# Side-chain replacements in a nanobody against a DUF2750 domain-containing protein

The surface covered by the nanobody combined a partly hydrophobic helical face, strands bearing charged side chains, and a loop containing a tryptophan. It belonged to a DUF2750 domain-containing protein from the Telluria group. All structures and binding outcomes described here were predicted by computation, and none was measured.

Target sequence: MSSSDTARFKHFIGRAADCERLWSLRDASGWVVAVDCAGAPGFPVWPHLDYARACATGMWAGYLPAEIDVHAFTEAWLPDMAERGVSVEVFPTPSARGVWMRPEELQHHLADELDKYA

Starting nanobody: EVKLVESGGGLVQPGGSLRLSCAASGFTFSTYVMGWYRQTPGKQRDLVADIISERDIFYGDSVKGRFTISRDNTKNTVYLQMNSLKPEDTAVYYCAASPPLDISNPYWGQGTQVTVSS

A model of the two together, with the target as the first chain:
Amino acid sequence: MSSSDTARFKHFIGRAADCERLWSLRDASGWVVAVDCAGAPGFPVWPHLDYARACATGMWAGYLPAEIDVHAFTEAWLPDMAERGVSVEVFPTPSARGVWMRPEELQHHLADELDKYA
Amino acid sequence: EVKLVESGGGLVQPGGSLRLSCAASGFTFSTYVMGWYRQTPGKQRDLVADIISERDIFYGDSVKGRFTISRDNTKNTVYLQMNSLKPEDTAVYYCAASPPLDISNPYWGQGTQVTVSS
């Protein structure tokens, strides 16, 4: 993970835990899913709607930012993604792919950060 | 074993209101996306709204501002409050339940008829 990747990942974790929400992209038919170079699926997430909107281009044109509650994400989304073999792509930008992480690993990072607010 | 039972449909005059309910059993209700779809004869089912949490709500454009989806996880029930009803809202309304990222094969209810007519 590059220094830029590390900074974006830490920013996501900090903001998602502090604001208790995160963002992805969807339309009436469902949520976007990214693919890595091997074709494996990843669910992209952002710390703020503006970052998500900036990535709604190309094949994701027409998708809209949608908020996900951080507690619902850790309790429902991440376990479902782990069962289905879907990774999380944390904080992609128009020019750089995000940090790809297993759902269980991201769950630990978010849980650790959320504990700071207990 | 999954069971979704809609109620609250009926005949109403334009400008009126109805509240649909869907009682669910046979799965972990709090971790599923619950939704309402509607269908007119000869057309595909269209998303009206879906919800996983109070922050994670999506509405179809034609109902935004008039309809409100909500859920009560203690009663395993999802609701659709329909206000300012129009003749074009006439349809069979279906309750749907799916995991967060997999809406391609939802569990469906039997449907309840809503008719908006003078």

Numbering is sequential along each chain and follows no antibody scheme. In the starting model, the nanobody's CDR2 loop met the charged strands, while CDR3 placed Leu101 among hydrophobic target side chains. Each variant was built from and compared with the current lead, which was initially this starting design.

## V33Y and P100I

Combining V33Y with P100I was predicted to diminish binding. Binder Val33 had made no consistent contact, whereas Pro100 had rested against target Trp77 and Asp80. Removing the proline may have loosened CDR3, but the variant could not be placed reliably, so its new contacts were unknown.

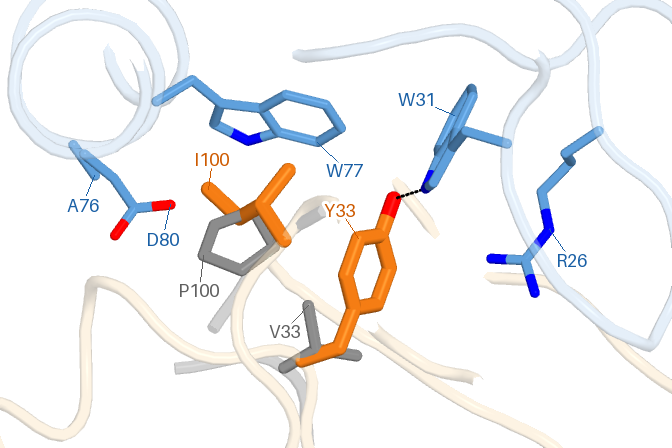
P100I and V33Y near target Trp31, Trp77 and Asp80, with old side chains in gray, new ones in orange and target residues in blue. Here and below, any dashes link polar atoms that lie close in one sampled model; the text counts only contacts that most of the models share.

## P100Y and I103Y

The replacements P100Y and I103Y were strongly disfavored by the calculation. In the current lead, Pro100 lay on the target helix and Ile103 touched target Gly30. No dependable binding mode emerged, possibly because two aromatic rings were too bulky for this close approach.

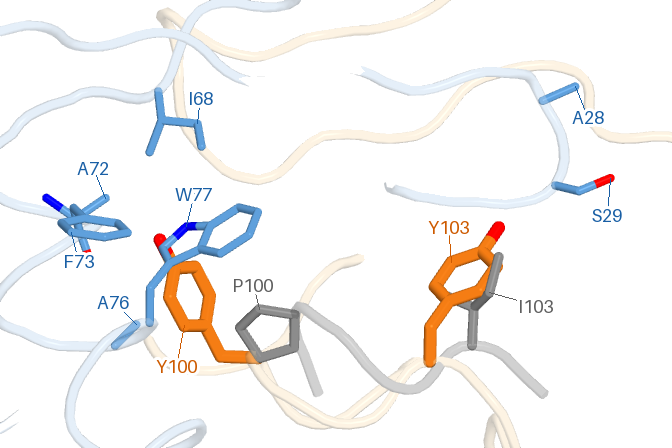
P100Y and I103Y, overlaid on the earlier pose, with target Ala28, Ser29, Ala76 and Trp77.

## R55Q and L101V

For R55Q with L101V, the predicted effect was strongly negative. Binder Arg55 had formed a salt bridge with target Glu67, and Leu101 had nestled among target Trp31, Phe43, Trp77 and Met81. The new arrangement was uncertain, but glutamine lacks the charge, and valine may have been too short for the hydrophobic pocket.

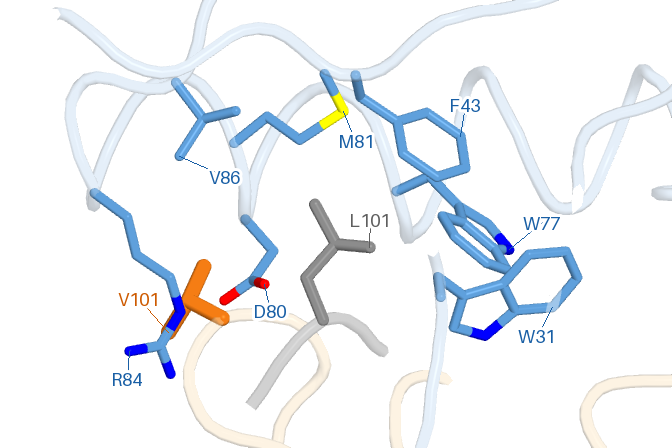
L101V, superposed on the earlier pose, among target Trp31, Phe43, Trp77 and Met81.

## I52M and L101Y

I52M together with L101Y was computed to be highly unfavorable. Binder Ile52 had only grazed target Ala76 and Trp77, while Leu101 had occupied the pocket. The larger, more polar tyrosine may have fitted poorly there, although no trustworthy complex was available to confirm this.

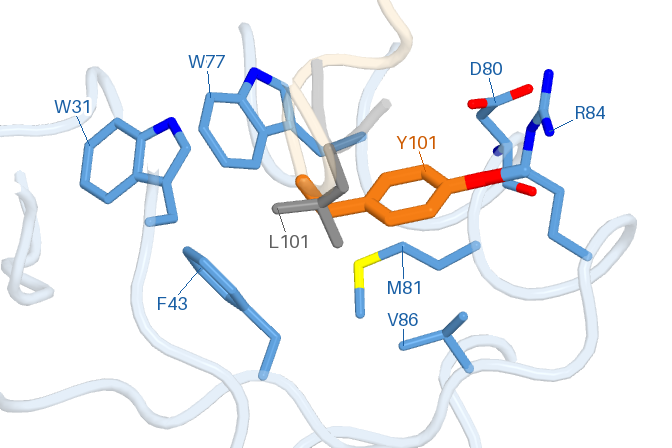
L101Y with target Trp31, Phe43, Trp77 and Met81.

## I52F and F58D

The variant carrying I52F and F58D was predicted to diminish binding greatly. Binder Phe58 had covered target Arg26, Asp27 and Ala28. Aspartate removed that broad surface and might have been repelled by target Asp27. The new contacts were unresolved, including those at binder position 52.

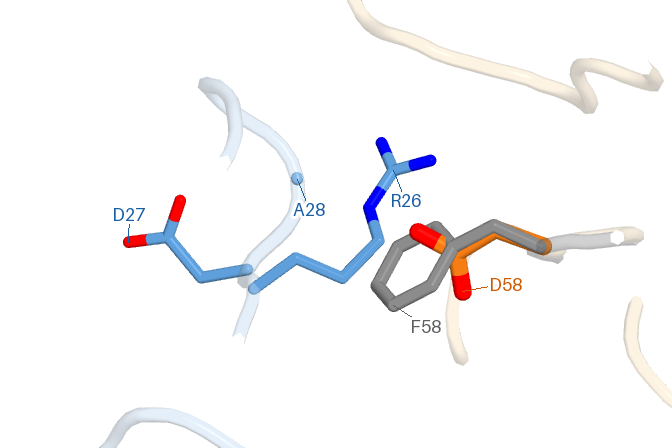
F58D, overlaid on the earlier pose, beside target Arg26, Asp27 and Ala28.

## D50T and R55K

The calculation disfavored D50T with R55K. Binder Asp50 had paired with target Arg26, and binder Arg55 had supplemented its salt bridge with a hydrogen bond to the backbone of target Glu20. Threonine cannot form an ion pair, and lysine offers fewer hydrogen-bonding options than arginine. Either change could have contributed, as the variant's orientation was unclear.

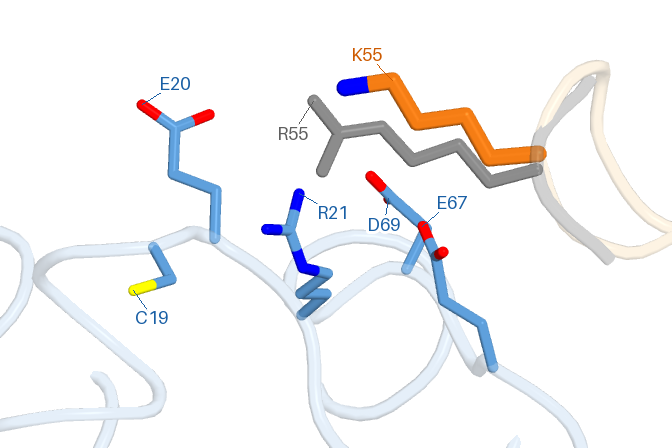
R55K near target Glu20, Arg21, Glu67 and Asp69.

## R55E and D102E

R55E and D102E had a large negative predicted effect. The first reversed the charge facing target Glu67, and the second lengthened a side chain that had formed a salt bridge with target Arg84. Repulsion from the acidic strand was plausible, though the complex was too uncertain to show it.

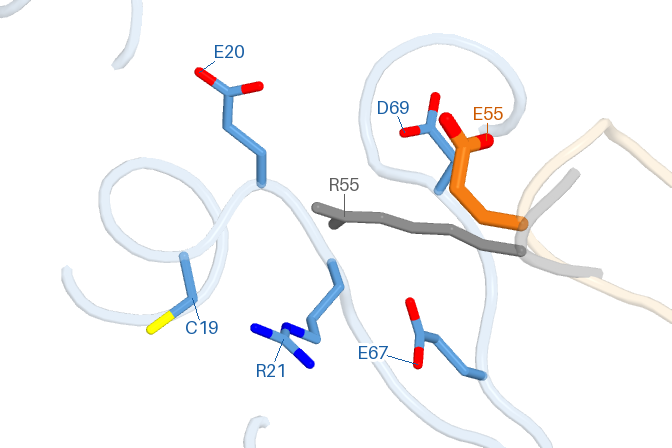
R55E, placed on the earlier pose, near target Glu20, Arg21, Glu67 and Asp69.

## D56L and D102E

Pairing D56L with D102E was computed to be very unfavorable. Binder Asp56 had touched target Ile68 and hydrogen-bonded to the backbone of target Asp69, a bond that a leucine side chain cannot make. No reliable placement was found, and the share due to D102E could not be separated.

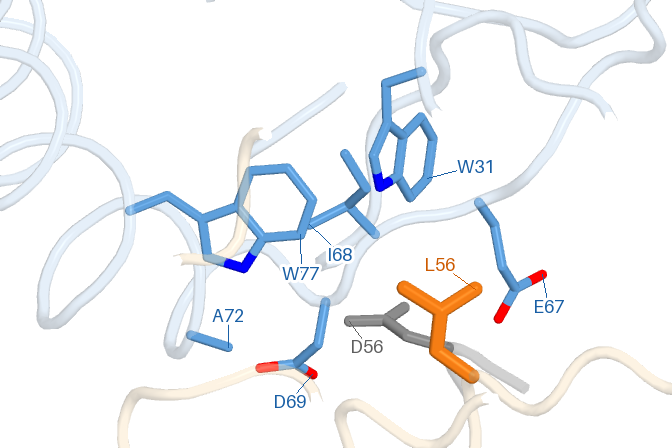
D56L beside target Glu67, Ile68 and Asp69.

## T31M and D56Y

With T31M and D56Y, predicted binding diminished sharply. Binder Thr31 had merely brushed target Ala76, whereas Asp56 had sat against the target's strand backbone. Tyrosine may have crowded that strand, but the new contacts could not be assigned.

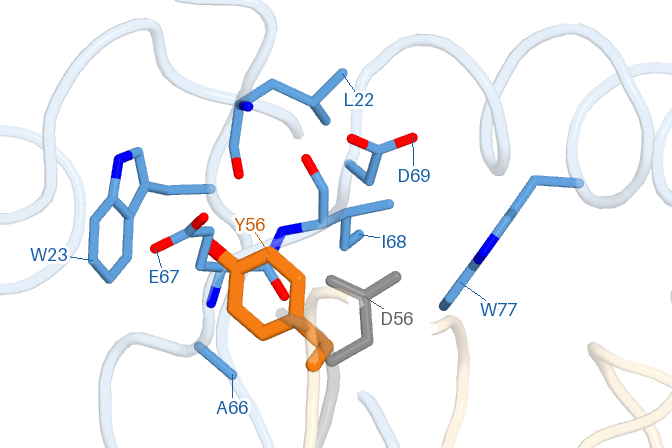
D56Y, superposed on the earlier pose, with target Trp23, Glu67, Ile68 and Asp69.

## F58G and I103W

F58G combined with I103W was heavily disfavored by the calculation. Glycine removed the ring that had lain across target Arg26 to Ala28, and tryptophan added bulk where isoleucine had met target Gly30. Lost packing, crowding or both may explain why no convincing complex formed.

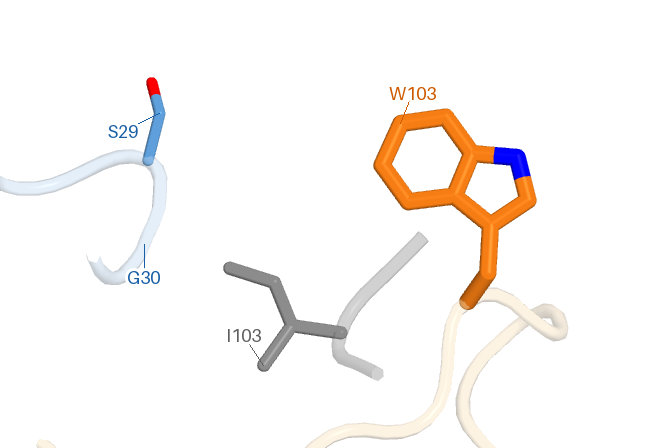
I103W, overlaid on the earlier pose, beside target Ser29 and Gly30.

## D50R and D102N

The predicted effect of D50R with D102N was strongly negative. The two binder aspartates had paired with target Arg26 and Arg84, respectively. Although the variant's position was undetermined, neither new side chain could keep its salt bridge, and binder Arg50 may have added repulsion.

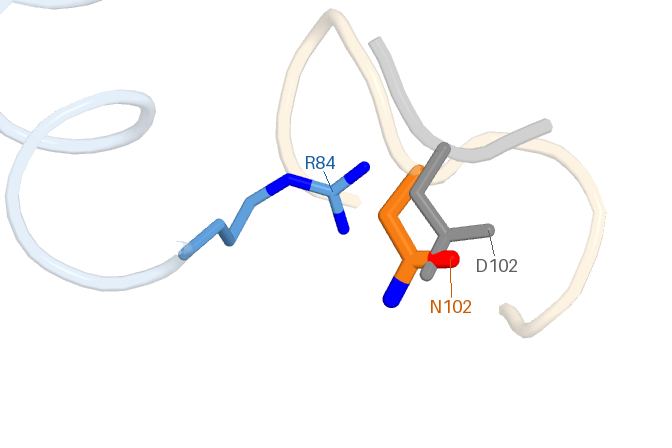
D102N with target Arg84.

## P99H and I103Q

P99H and I103Q were jointly computed to be unfavorable. Binder Pro99 had leaned on target Arg84, and Ile103 on target Gly30. More polar, flexible residues may have supported CDR3 less well, though their contacts were not established. The starting design remained the current lead.

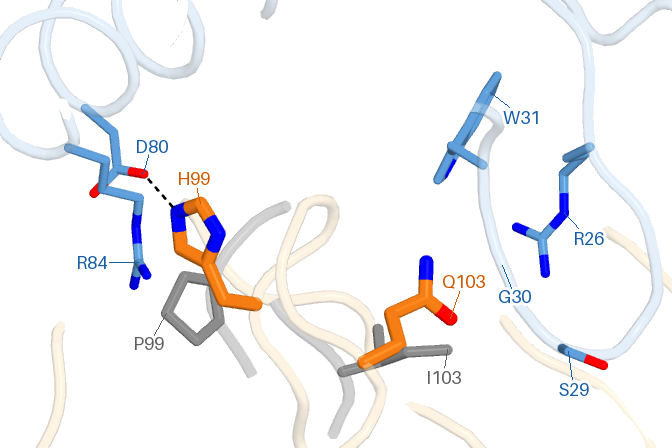
P99H and I103Q with target Ser29, Gly30, Asp80 and Arg84.

## V33Y and D56S

V33Y with D56S was predicted to boost binding greatly, and this variant became the current lead. Unlike valine, binder Tyr33 reached target Trp31 and Trp77. Binder Ser56 hydrogen-bonded to the backbone of target Glu67, replacing the aspartate's contacts with target Ile68 and Asp69. The backbones of binder Pro100 and Leu101 gained hydrogen bonds to target Trp31 and Asp80, respectively, and Leu101 exchanged contact with target Trp31 for Val86.

Aromatic packing and a small polar group beside the strand plausibly both helped. However, V33Y had been disfavored alongside P100I, and neither replacement was tested alone.

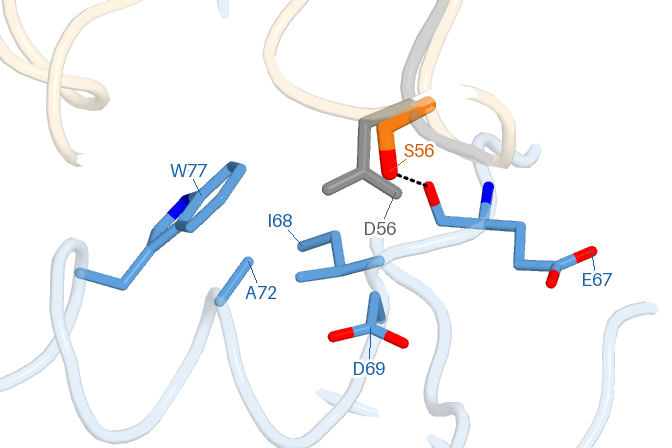
D56S beside target Glu67, Ile68 and Asp69.

## R55Y and F58I

The calculation strongly disfavored R55Y with F58I, and neither was kept. In the current lead, Arg55 formed salt bridges with target Glu67 and Asp69, while Phe58 still covered target Arg26 to Ala28. The variant had no well-defined placement. Tyrosine may have suited the charged patch poorly, and isoleucine lacks phenylalanine's flat face.

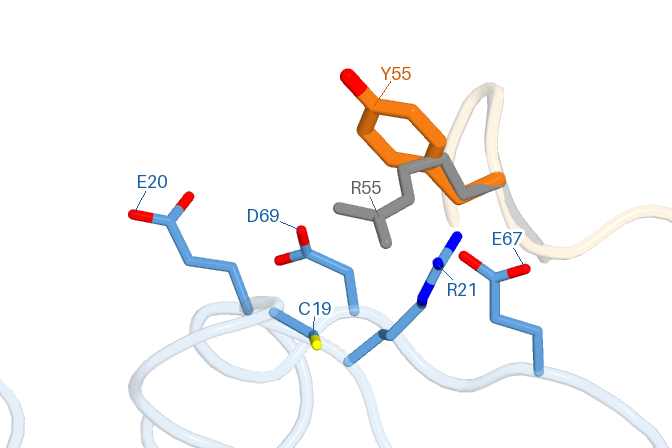
R55Y, placed on the earlier pose, near target Arg21, Glu67 and Asp69.

## Y32K and I52F

Y32K together with I52F was computed to be favorable, and both were carried forward. Neither tyrosine nor lysine at binder position 32 touched the target consistently. Binder Ile52 had contacted target Trp77, whereas Phe52 reached target Ala72. Binder Pro100 lost a contact with target Ala76, and Leu101 lost its backbone hydrogen bond to target Asp80. The ring may have covered the helix better, but these contacts did not fully explain the gain.

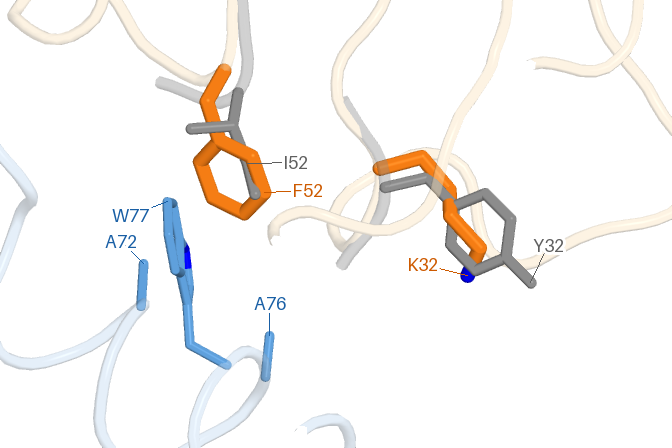
I52F and Y32K with target Ala72, Ala76 and Trp77.

## T31K and R55V

For T31K with R55V, the predicted effect was positive, making this variant the current lead. Binder Lys31 met target Ala76, as threonine had. Binder Val55 lay against target Glu67 and Asp69, giving up arginine's salt bridge but also removing a positive charge near target Arg21. Relief of that repulsion may have contributed. Binder Leu101 shifted from target Val86 back to Trp31, and Ile103 from target Trp31 to Ser29.

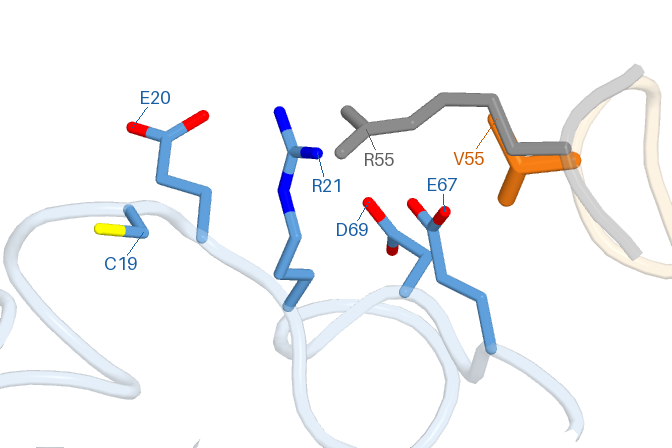
R55V near target Arg21, Glu67 and Asp69.

## V55Y and P100K

Introducing V55Y and P100K was predicted to diminish binding substantially, so the current lead was retained. Binder Val55 had sat against the acidic strand, while Pro100 had contacted target Trp77 and Asp80 and hydrogen-bonded through its backbone to target Trp31. The new contacts were indeterminate. Bulk at binder position 55 or lost CDR3 rigidity could have been responsible.

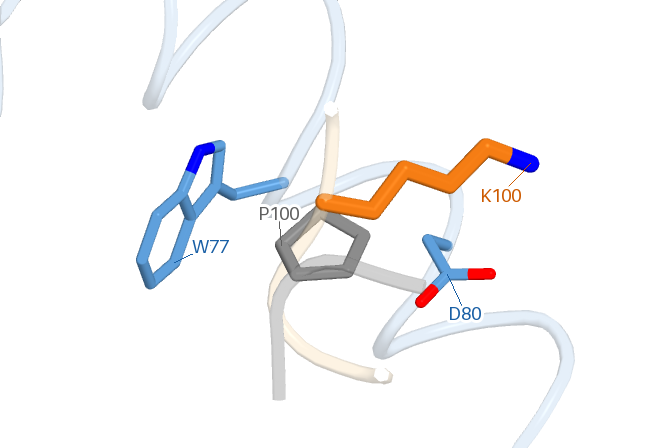
P100K beside target Trp77 and Asp80.

## The design carrying T31K, Y32K, V33Y, I52F, R55V and D56S

The best design overall carried these six replacements. Its interface was modelled with confidence, and the calculation strongly favored it over the starting nanobody.

Final nanobody: EVKLVESGGGLVQPGGSLRLSCAASGFTFSKKYMGWYRQTPGKQRDLVADIFSEVSIFYGDSVKGRFTISRDNTKNTVYLQMNSLKPEDTAVYYCAASPPLDISNPYWGQGTQVTVSS

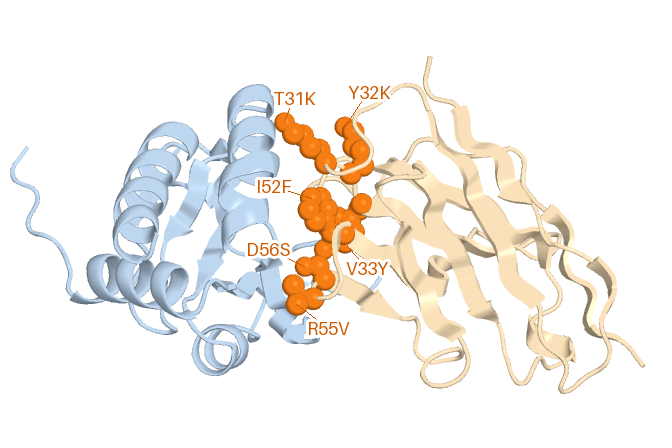
The final complex, with the target in pale blue, the binder in pale orange and side chains that differ from the start as orange spheres.

The predictions favored a hydrophobic center built around target Trp31 and Trp77. The binder supplied an aromatic Tyr33, a medium-sized aliphatic Leu101 in the pocket, and Phe52 against target Ala72 and Trp77. Binder Pro99 and Pro100 lay along the helix, while Phe58, Ile103 and framework Leu47 covered the target stretch from Arg26 to Gly30.

At the polar edge, the favored binder kept an acidic Asp50 opposite target Arg26 and presented a compact Val55 and a small, hydrogen-bonding Ser56 to the acidic strand. Binder Lys31 touched the helix, but Lys32 had no evident contact role, and Asp102 was no longer among the final contacts.

Because replacements came in pairs, preferences at single positions remained inferences. With that limit, the predictions favored keeping the binder's CDR3 prolines, Leu101, the ring at 58 and the negative charge at 50, while avoiding tyrosine or glutamate at 55, bulky side chains at 56 and large aromatics at 103.